The target was an HTH LytTR-type domain-containing protein, or possibly one domain of it. Its binding site was made mostly of strands and loops, where lysines and arginines lay alongside several glutamates and a tryptophan.

Target sequence: MESINLENNLKLSFEKLPHTIRLIISKTDEEWVCKKETLKKLFEFVNIDQAHVFRGRLQLIKIDDRITIQIKNENISTISAKTFKEVLNKLK

Starting minibinder, 92 residues: NKNLTVDKTFTVDGIKFRFIFKKVGGKFSATLFMDSSKETKSYTMTFTEDELWDGENTLVDEFEDSLTMKDLIKLDDELDKIFERIHDILNQ

The predicted pose of the binder on its target:
């Protein structure tokens, strides 16, 4: 399982499943929300200048080199697209 | 090419669920029924094959206000098993 440390003791984790990647937001090891998407679509997301993946409780919004993570429409962190892509490459 | 119907029941911490999936042509429909001590709820949506995992994500989101966080995670796990089987059947 790969992960990216976020602000405020939050963490974005990537769990590889048979057909998808499960993205998990947790705080202090307590899972808050998860969503699933194929690795192919996650690579498409990270390679587009302006893109949006997921709806509802967890959303990822890419503008240029930055990915904003929203929970319930609140911005909780911003990470670089490079960092996100490096993690996706490890999940290949 | 063929029509597909999946009708499954399961429980999460004593809460009864019934999930019905139908494929008719190129259109998918899914209904999730919940029967708990507090409420009875259902949600129906339609989606395409390319949106399979978005469909699962949406079903889980629609029940977020009716379940504890732990039960929502368990619901997600149960639906993931069913959606993985649907995926495998569709790609045989």
């Amino acid at each position: 399982m790969e992960s990216i440390n976020l602000e405020n003791n939050l963490k974005l984790s990537f769990e590889k499943l048979p057909h998808t990647i499960r993205l998990i937001i947790s705080k202090t090891d307590e899972e808050w929300v998860c969503k699933k998407e194929t690795l192919k679509k996650l690579f498409e997301f990270v390679n587009i200048d302006q893109a949006h993946v997921f709806r509802g409780r967890l959303q990822l919004i890419k503008i240029d080199d930055r990915i904003t993570i929203q929970i319930k429409n609140e911005n909780i962190s911003t990470i670089s697209a490079k960092t996100f892509k490096e993690v996706l490459n490890k999940l290949k | 090419n063929k029509n597909l119907t999946v009708d499954k029941t399961f429980t999460v911490d004593g809460i009864k669920f019934r999930f019905i999936f139908k494929k008719v042509g190129g259109k998918f429909s899914a209904t999730l029924f919940m029967d708990s001590s507090k409420e009875t709820k259902s949600y129906t949506m339609t989606f395409t094959e390319d949106e399979l995992w978005d469909g699962e994500n949406t079903l889980v989101d629609e029940f977020e206000d009716s379940l504890t966080m732990k039960d929502l995670i368990k619901l997600d796990d149960e639906l993931d098993k069913i959606f993985e089987r649907i995926h495998d059947i569709l790609n045989q």

The binder met this site mainly through two helices. Each candidate carried one swap and was compared with its parent, the best design up to that point. All structures and binding effects described here were computed, and none was measured.

## Candidate 1: Asp54His

Asp54, in the binder's first helix, lay close to the like-charged target Glu37. With Asp54His, predicted binding went down sharply. No reliable binding pose emerged, so the contacts offered no explanation.

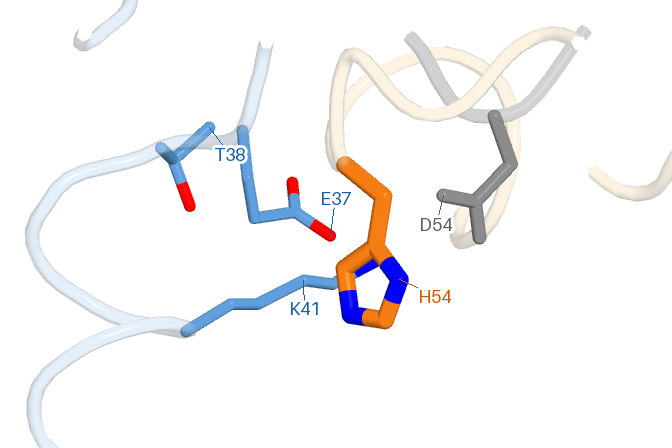
Asp54His laid onto the parent's pose, with the old side chain gray, the new one orange and target Glu37, Thr38 and Lys41 blue. The close-ups each come from a single predicted structure, whose polar contacts are dashed; only those that persist from model to model count as bonds in the text.

## Candidate 2: Asp61Gln

Asp61Gln neutralized a first-helix residue that formed a salt bridge with target Lys35. The candidate was flagged as probably binding more loosely than the parent. Gln61 hydrogen-bonded to target Lys35 and the Gly56 backbone and rested against Arg55 and Gly56, but these contacts apparently could not replace the charge pair.

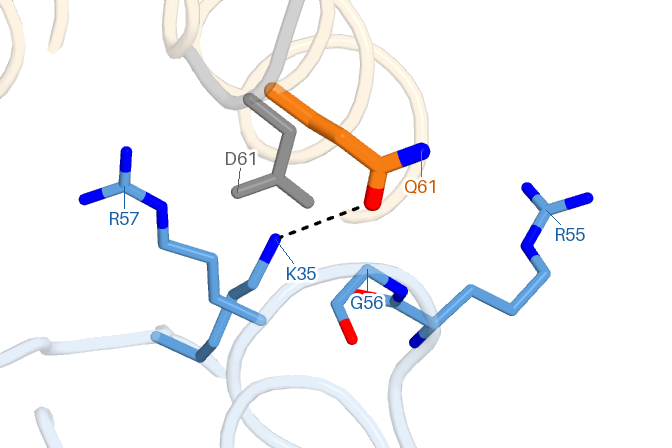
Asp61Gln with target Lys35, Arg55, Gly56 and Arg57.

## Candidate 3: Trp53Phe

Trp53Phe shrank a first-helix aromatic side chain that lay against target Thr20. The computed verdict was strongly detrimental. The candidate could not be placed on the target with confidence, which suggested that the larger indole ring helped seat the helix.

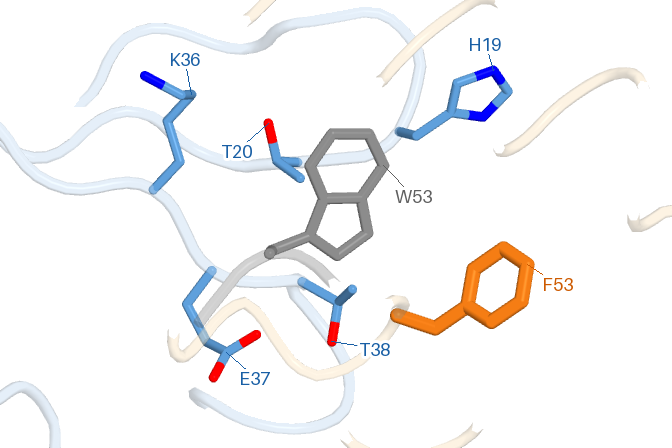
Trp53Phe laid onto the parent's pose, with target His19, Thr20, Lys36, Glu37 and Thr38.

## Candidate 4: Asp77Arg

Asp77Arg reversed the charge of a second-helix residue that was salt-bridged to target Arg22. There was reason to expect stronger binding, and this candidate became the parent. Arg77 paired with target Glu31 and lay against Arg22 despite their shared charge. Binder Asn57, Val60 and Asp61 also gained contacts with target Arg57, while binder Glu64 lost its salt bridge to it. The new interactions presumably outweighed the losses.

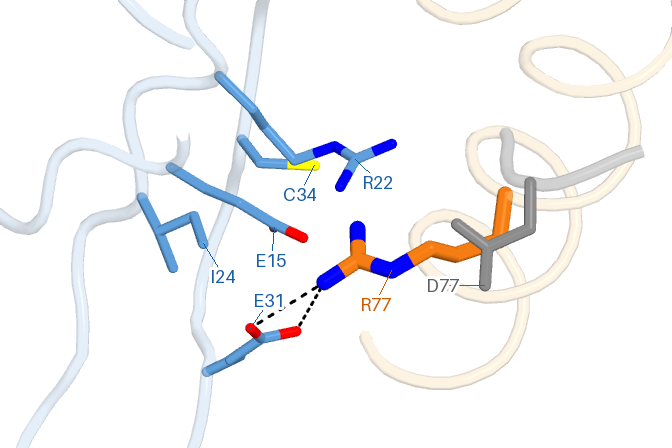
Asp77Arg with target Glu15, Arg22, Ile24, Glu31 and Cys34.

## Candidate 5: Asp61His

Binder Asp61 now formed salt bridges with target Lys35 and Arg57 and a hydrogen bond to the Arg57 backbone. The binder bearing Asp61His was predicted to stick far worse than the parent. His61 only rested against target Arg55, and binder Asn57 lost contacts with Lys35 and Arg57. A mostly neutral ring was probably a poor partner for these two basic residues.

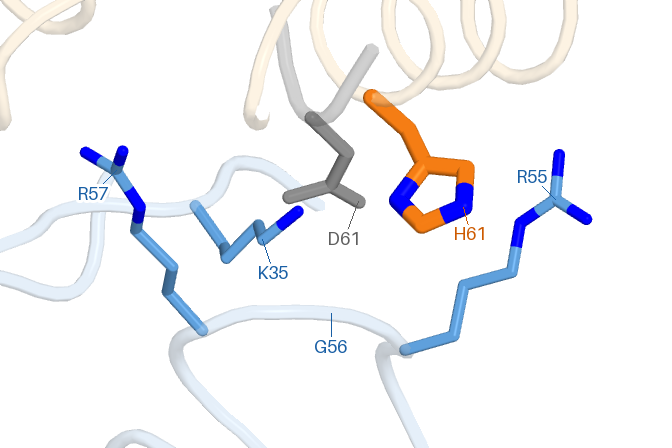
Asp61His with target Lys35, Arg55, Gly56 and Arg57.

## Candidate 6: Trp53Phe

Trp53Phe was next made in the Arg77 parent, where the tryptophan touched target Thr20 and Lys36. It greatly loosened the modelled grip. Phe53 merely grazed target Thr38, and the salt bridge from binder Glu56 to target Lys36 disappeared. The smaller ring seemed unable to support the surrounding contacts.

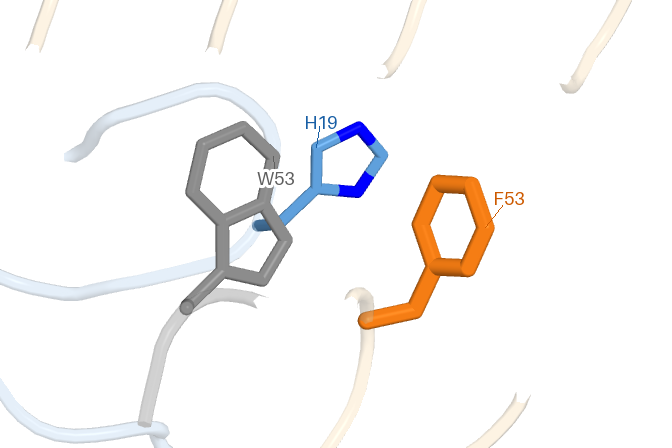
Trp53Phe with target His19, the parent laid onto the new pose.

## Candidate 7: Asn57Trp

Asn57, in the first helix, packed against target Lys35, hydrogen-bonded to the Lys36 backbone and used its own backbone to bond with target Arg57. With Asn57Trp, predicted binding fell steeply. The pose shifted, and Trp57 lay against target Thr20 and Lys36 while binder Trp53 lost Thr20. The bulky ring likely displaced its neighbor as well as costing the hydrogen bonds.

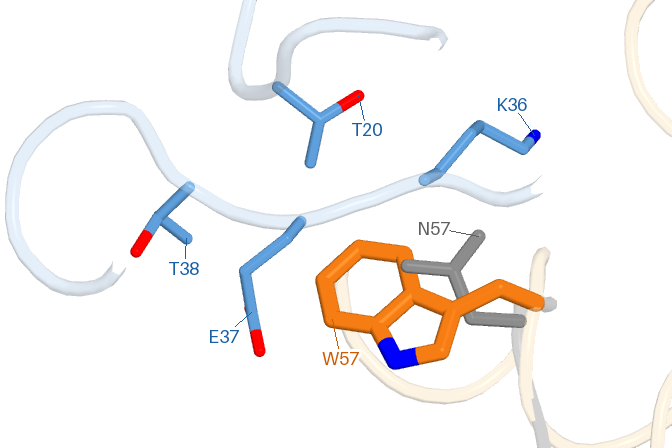
Asn57Trp with target Thr20, Lys36, Glu37 and Thr38, the parent laid onto the new pose.

## Candidate 8: Trp53Leu

Trp53Leu put an aliphatic side chain in place of the ring touching target Thr20 and Lys36. It was flagged as probably much looser than the parent. Leu53 made no lasting contact with the target, and binder Asp50, Glu56 and Asn57 each lost an interaction. Like phenylalanine, leucine appeared too small for this position.

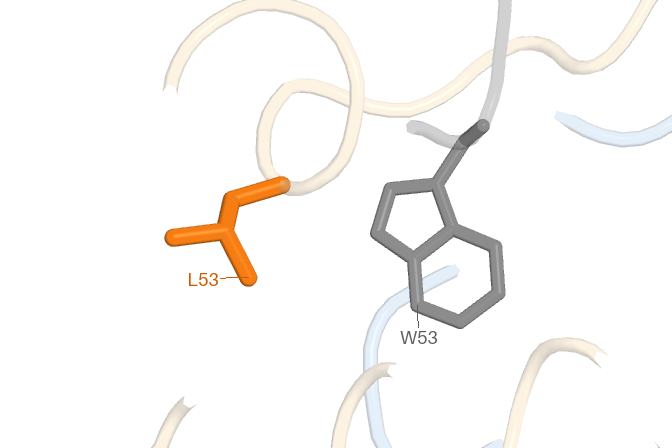
Trp53Leu, the parent laid onto the new pose, with no target residue near enough to draw.

## Candidate 9: Arg77Lys

Arg77Lys kept the positive charge of the binder residue that paired with target Glu31 and lay against Arg22. The swap was computed to be inconsequential, and Arg77 was retained. Lys77 preserved the Glu31 salt bridge without touching Arg22, suggesting that the charge pair mattered more than arginine's shape.

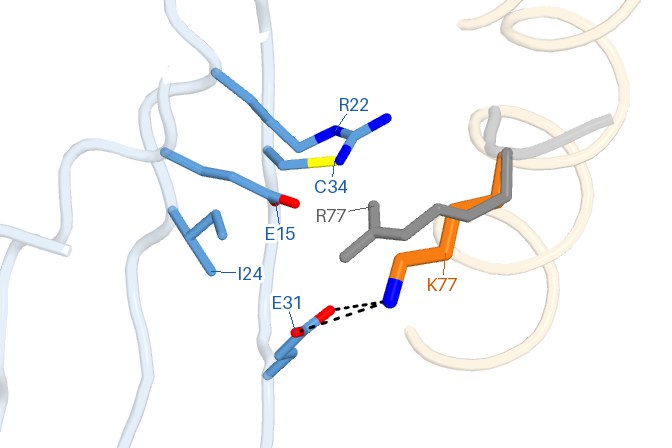
Arg77Lys with target Glu15, Arg22, Ile24, Glu31 and Cys34.

## Candidate 10: Asp54Glu

Asp54Glu lengthened the first-helix acid near target Glu37 by one methylene. Binding was expected to be stronger, and the swap was carried forward. Glu54 remained close to Glu37, and binder Asp76 lost its salt bridge to target Arg22, so the contacts did not explain the gain. A longer acid may have better suited nearby target Lys41 and Arg55, an attraction histidine would lack.

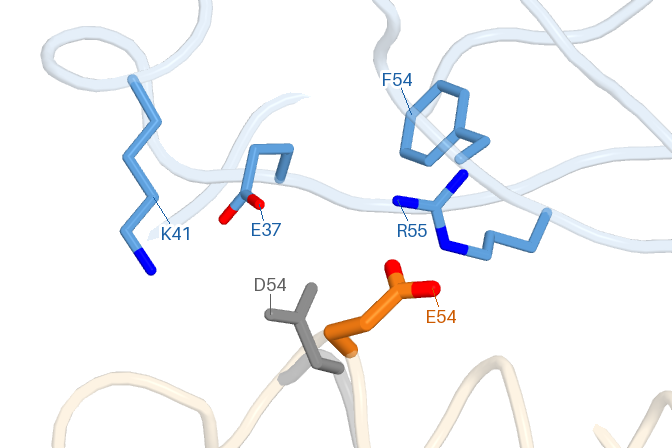
Asp54Glu with target Glu37, Lys41, Phe54 and Arg55.

## Candidate 11: Phe19Leu

Phe19, in the binder's second strand, had no persistent contact with the target. The binder bearing Phe19Leu was predicted to stick about as well as the parent, which was kept. Leu19 did not engage the target either, probably explaining the tolerance.

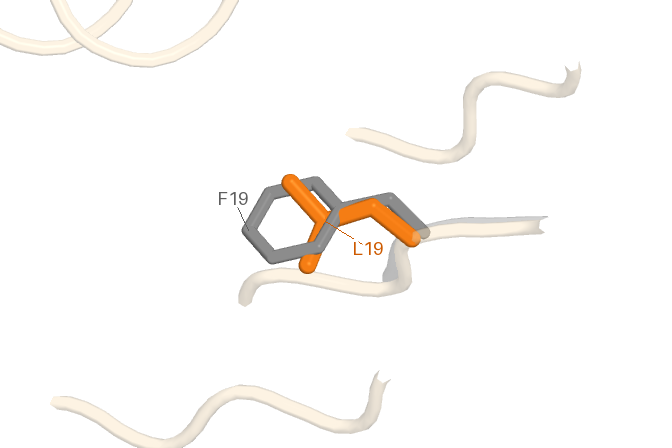
Phe19Leu, with no target residue near enough to draw.

## Candidate 12: Ile73Leu

Ile73, in the second helix, rested against target Glu31. Grafting Ile73Leu onto the parent left its modelled grip essentially unchanged, and the swap was not adopted. Leu73 touched target Val33 as well as Glu31, and the two hydrophobic isomers seemed interchangeable here.

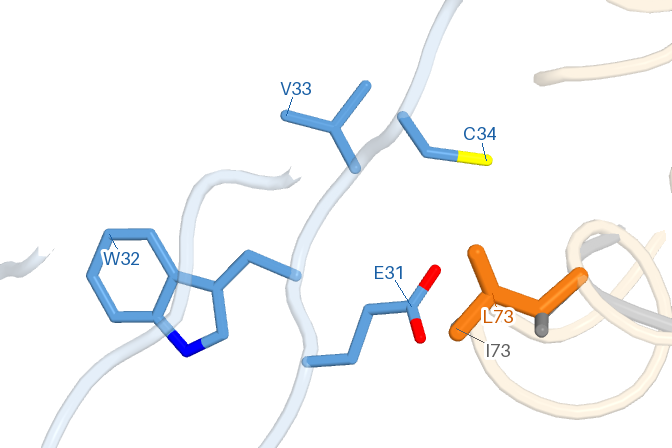
Ile73Leu with target Glu31, Trp32, Val33 and Cys34.

## Candidate 13: His87Tyr

His87, also in the second helix, packed against target His19 and hydrogen-bonded to it. With His87Tyr, predicted binding stayed about level, and the parent stood. Tyr87 kept the packing without the hydrogen bond, so a ring contact may have been sufficient.

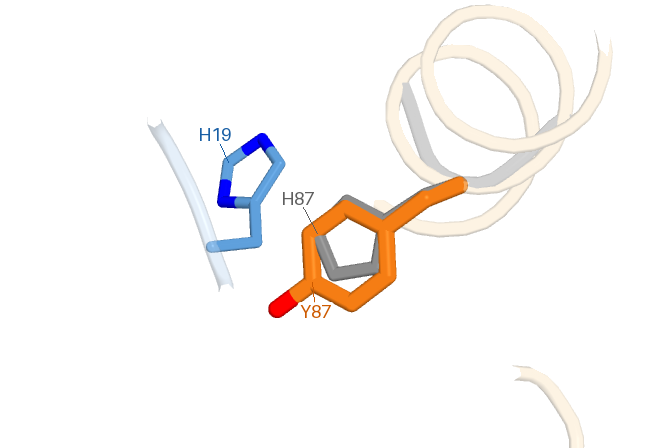
His87Tyr with target His19.

## Candidate 14: Asn57Ile

Asn57Ile placed a branched hydrophobic residue where the binder contacted target Lys35, Arg57 and the Lys36 backbone. The prediction flagged it as far looser than the parent. No dependable pose was obtained. Isoleucine, like tryptophan, lacked the small amide that presumably fastened this helix to the target strand.

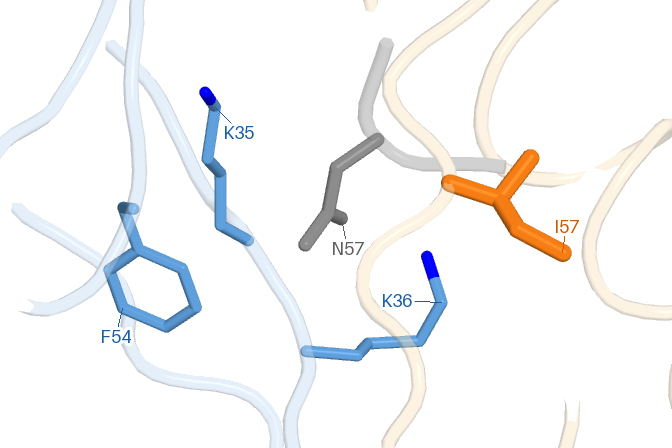
Asn57Ile laid onto the parent's pose, with target Lys35, Lys36 and Phe54.

## Candidate 15: Val60Asp

Val60Asp introduced an acid where the first helix rested against target Arg57. The computed verdict was severely detrimental. Without a trustworthy pose the cause remained uncertain, but partly burying a carboxylate may have cost more than the nearby arginine could repay.

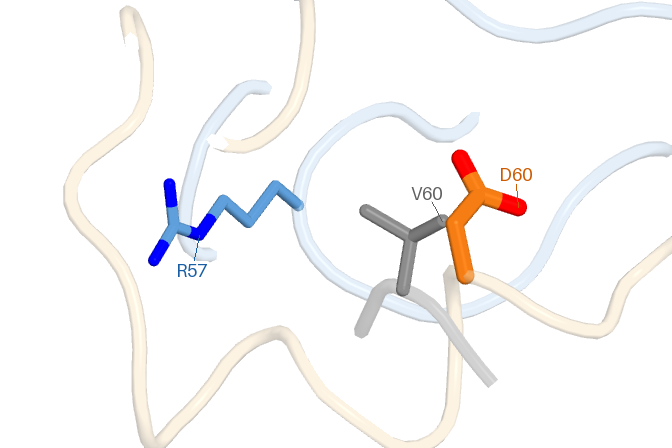
Val60Asp with target Arg57.

## Candidate 16: Asp61Ala

Asp61Ala truncated the binder residue that bridged target Lys35 and Arg57 and touched Gly56. There was reason to expect much weaker binding. Ala61 only brushed Lys35, and binder Asn57 and Val60 lost their contacts with target Arg57. Binder Glu64 gained a salt bridge to that arginine, but apparently could not stand in for the missing carboxylate.

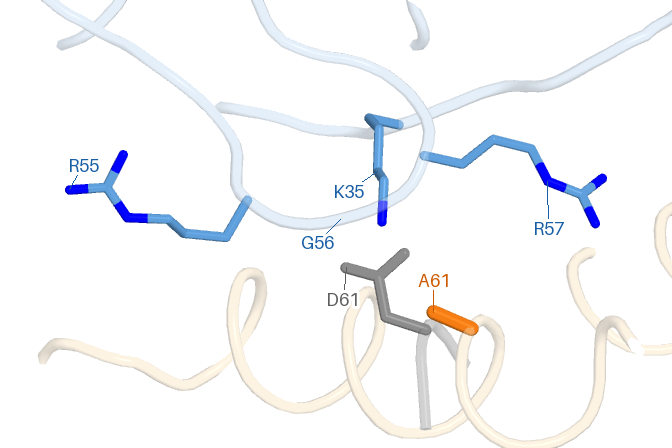
Asp61Ala with target Lys35, Arg55, Gly56 and Arg57.

## Candidate 17: Met69Arg

Met69, in the second helix, lay against target Trp32. The binder bearing Met69Arg was predicted to stick better than the parent and replaced it. Arg69 kept the Trp32 contact and added a salt bridge to target Glu30, although binder Asn57, Val60 and Asp61 each lost an interaction with target Arg57. Arginine probably suited the position by combining a long stem for packing with a charged tip.

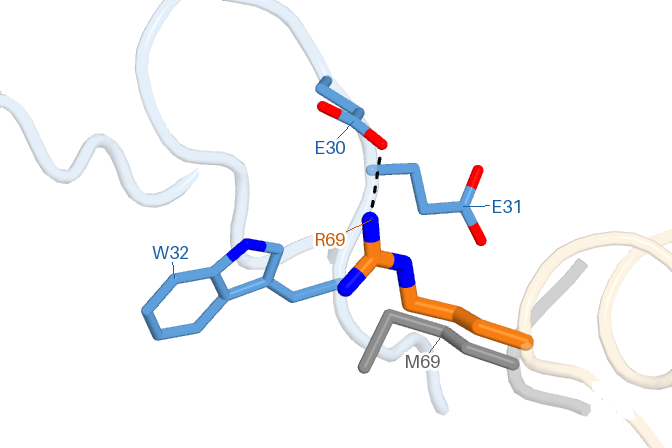
Met69Arg with target Glu30, Glu31 and Trp32.

## The best design and what the predictions favored

The best design carried Asp54Glu/Met69Arg/Asp77Arg. It had a confidently modelled interface and was predicted to bind far better than the starting design.

Final sequence: NKNLTVDKTFTVDGIKFRFIFKKVGGKFSATLFMDSSKETKSYTMTFTEDELWEGENTLVDEFEDSLTRKDLIKLDRELDKIFERIHDILNQ

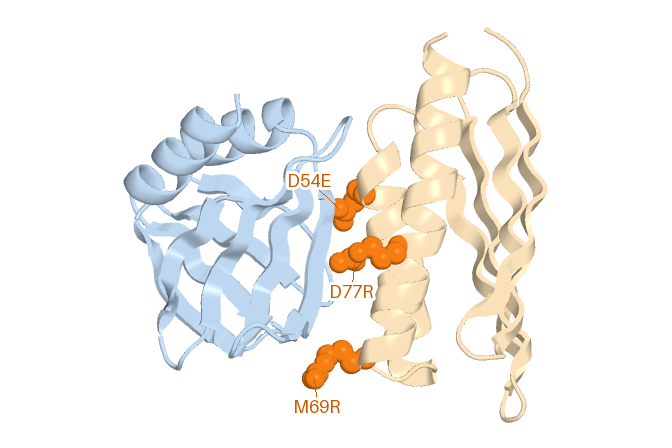
The whole final complex, with the target pale blue, the binder pale orange and the side chains of Asp54Glu/Met69Arg/Asp77Arg as orange spheres.

On the binder's first helix, the predictions favored tryptophan at 53 against target Thr20, asparagine at 57 to bond with the target Lys36 backbone, and aspartate at 61 to pair with target Lys35 and Arg57. Glutamate was preferred at 54 and valine over aspartate at 60, for less certain reasons.

On the second helix, they favored long basic side chains facing the target's glutamates: arginine at 69 for Glu30 and Trp32, and arginine or lysine at 77 for Glu31. Binder position 73 accepted isoleucine or leucine, and 87 histidine or tyrosine. Binder acids at 50, 56, 64, 76 and 80 paired with basic target residues in the final model but were never varied.

The predicted changes to avoid all lay on the first helix: a smaller side chain at 53, histidine at 54, a bulky or hydrophobic residue at 57, aspartate at 60 and loss of the negative charge at 61.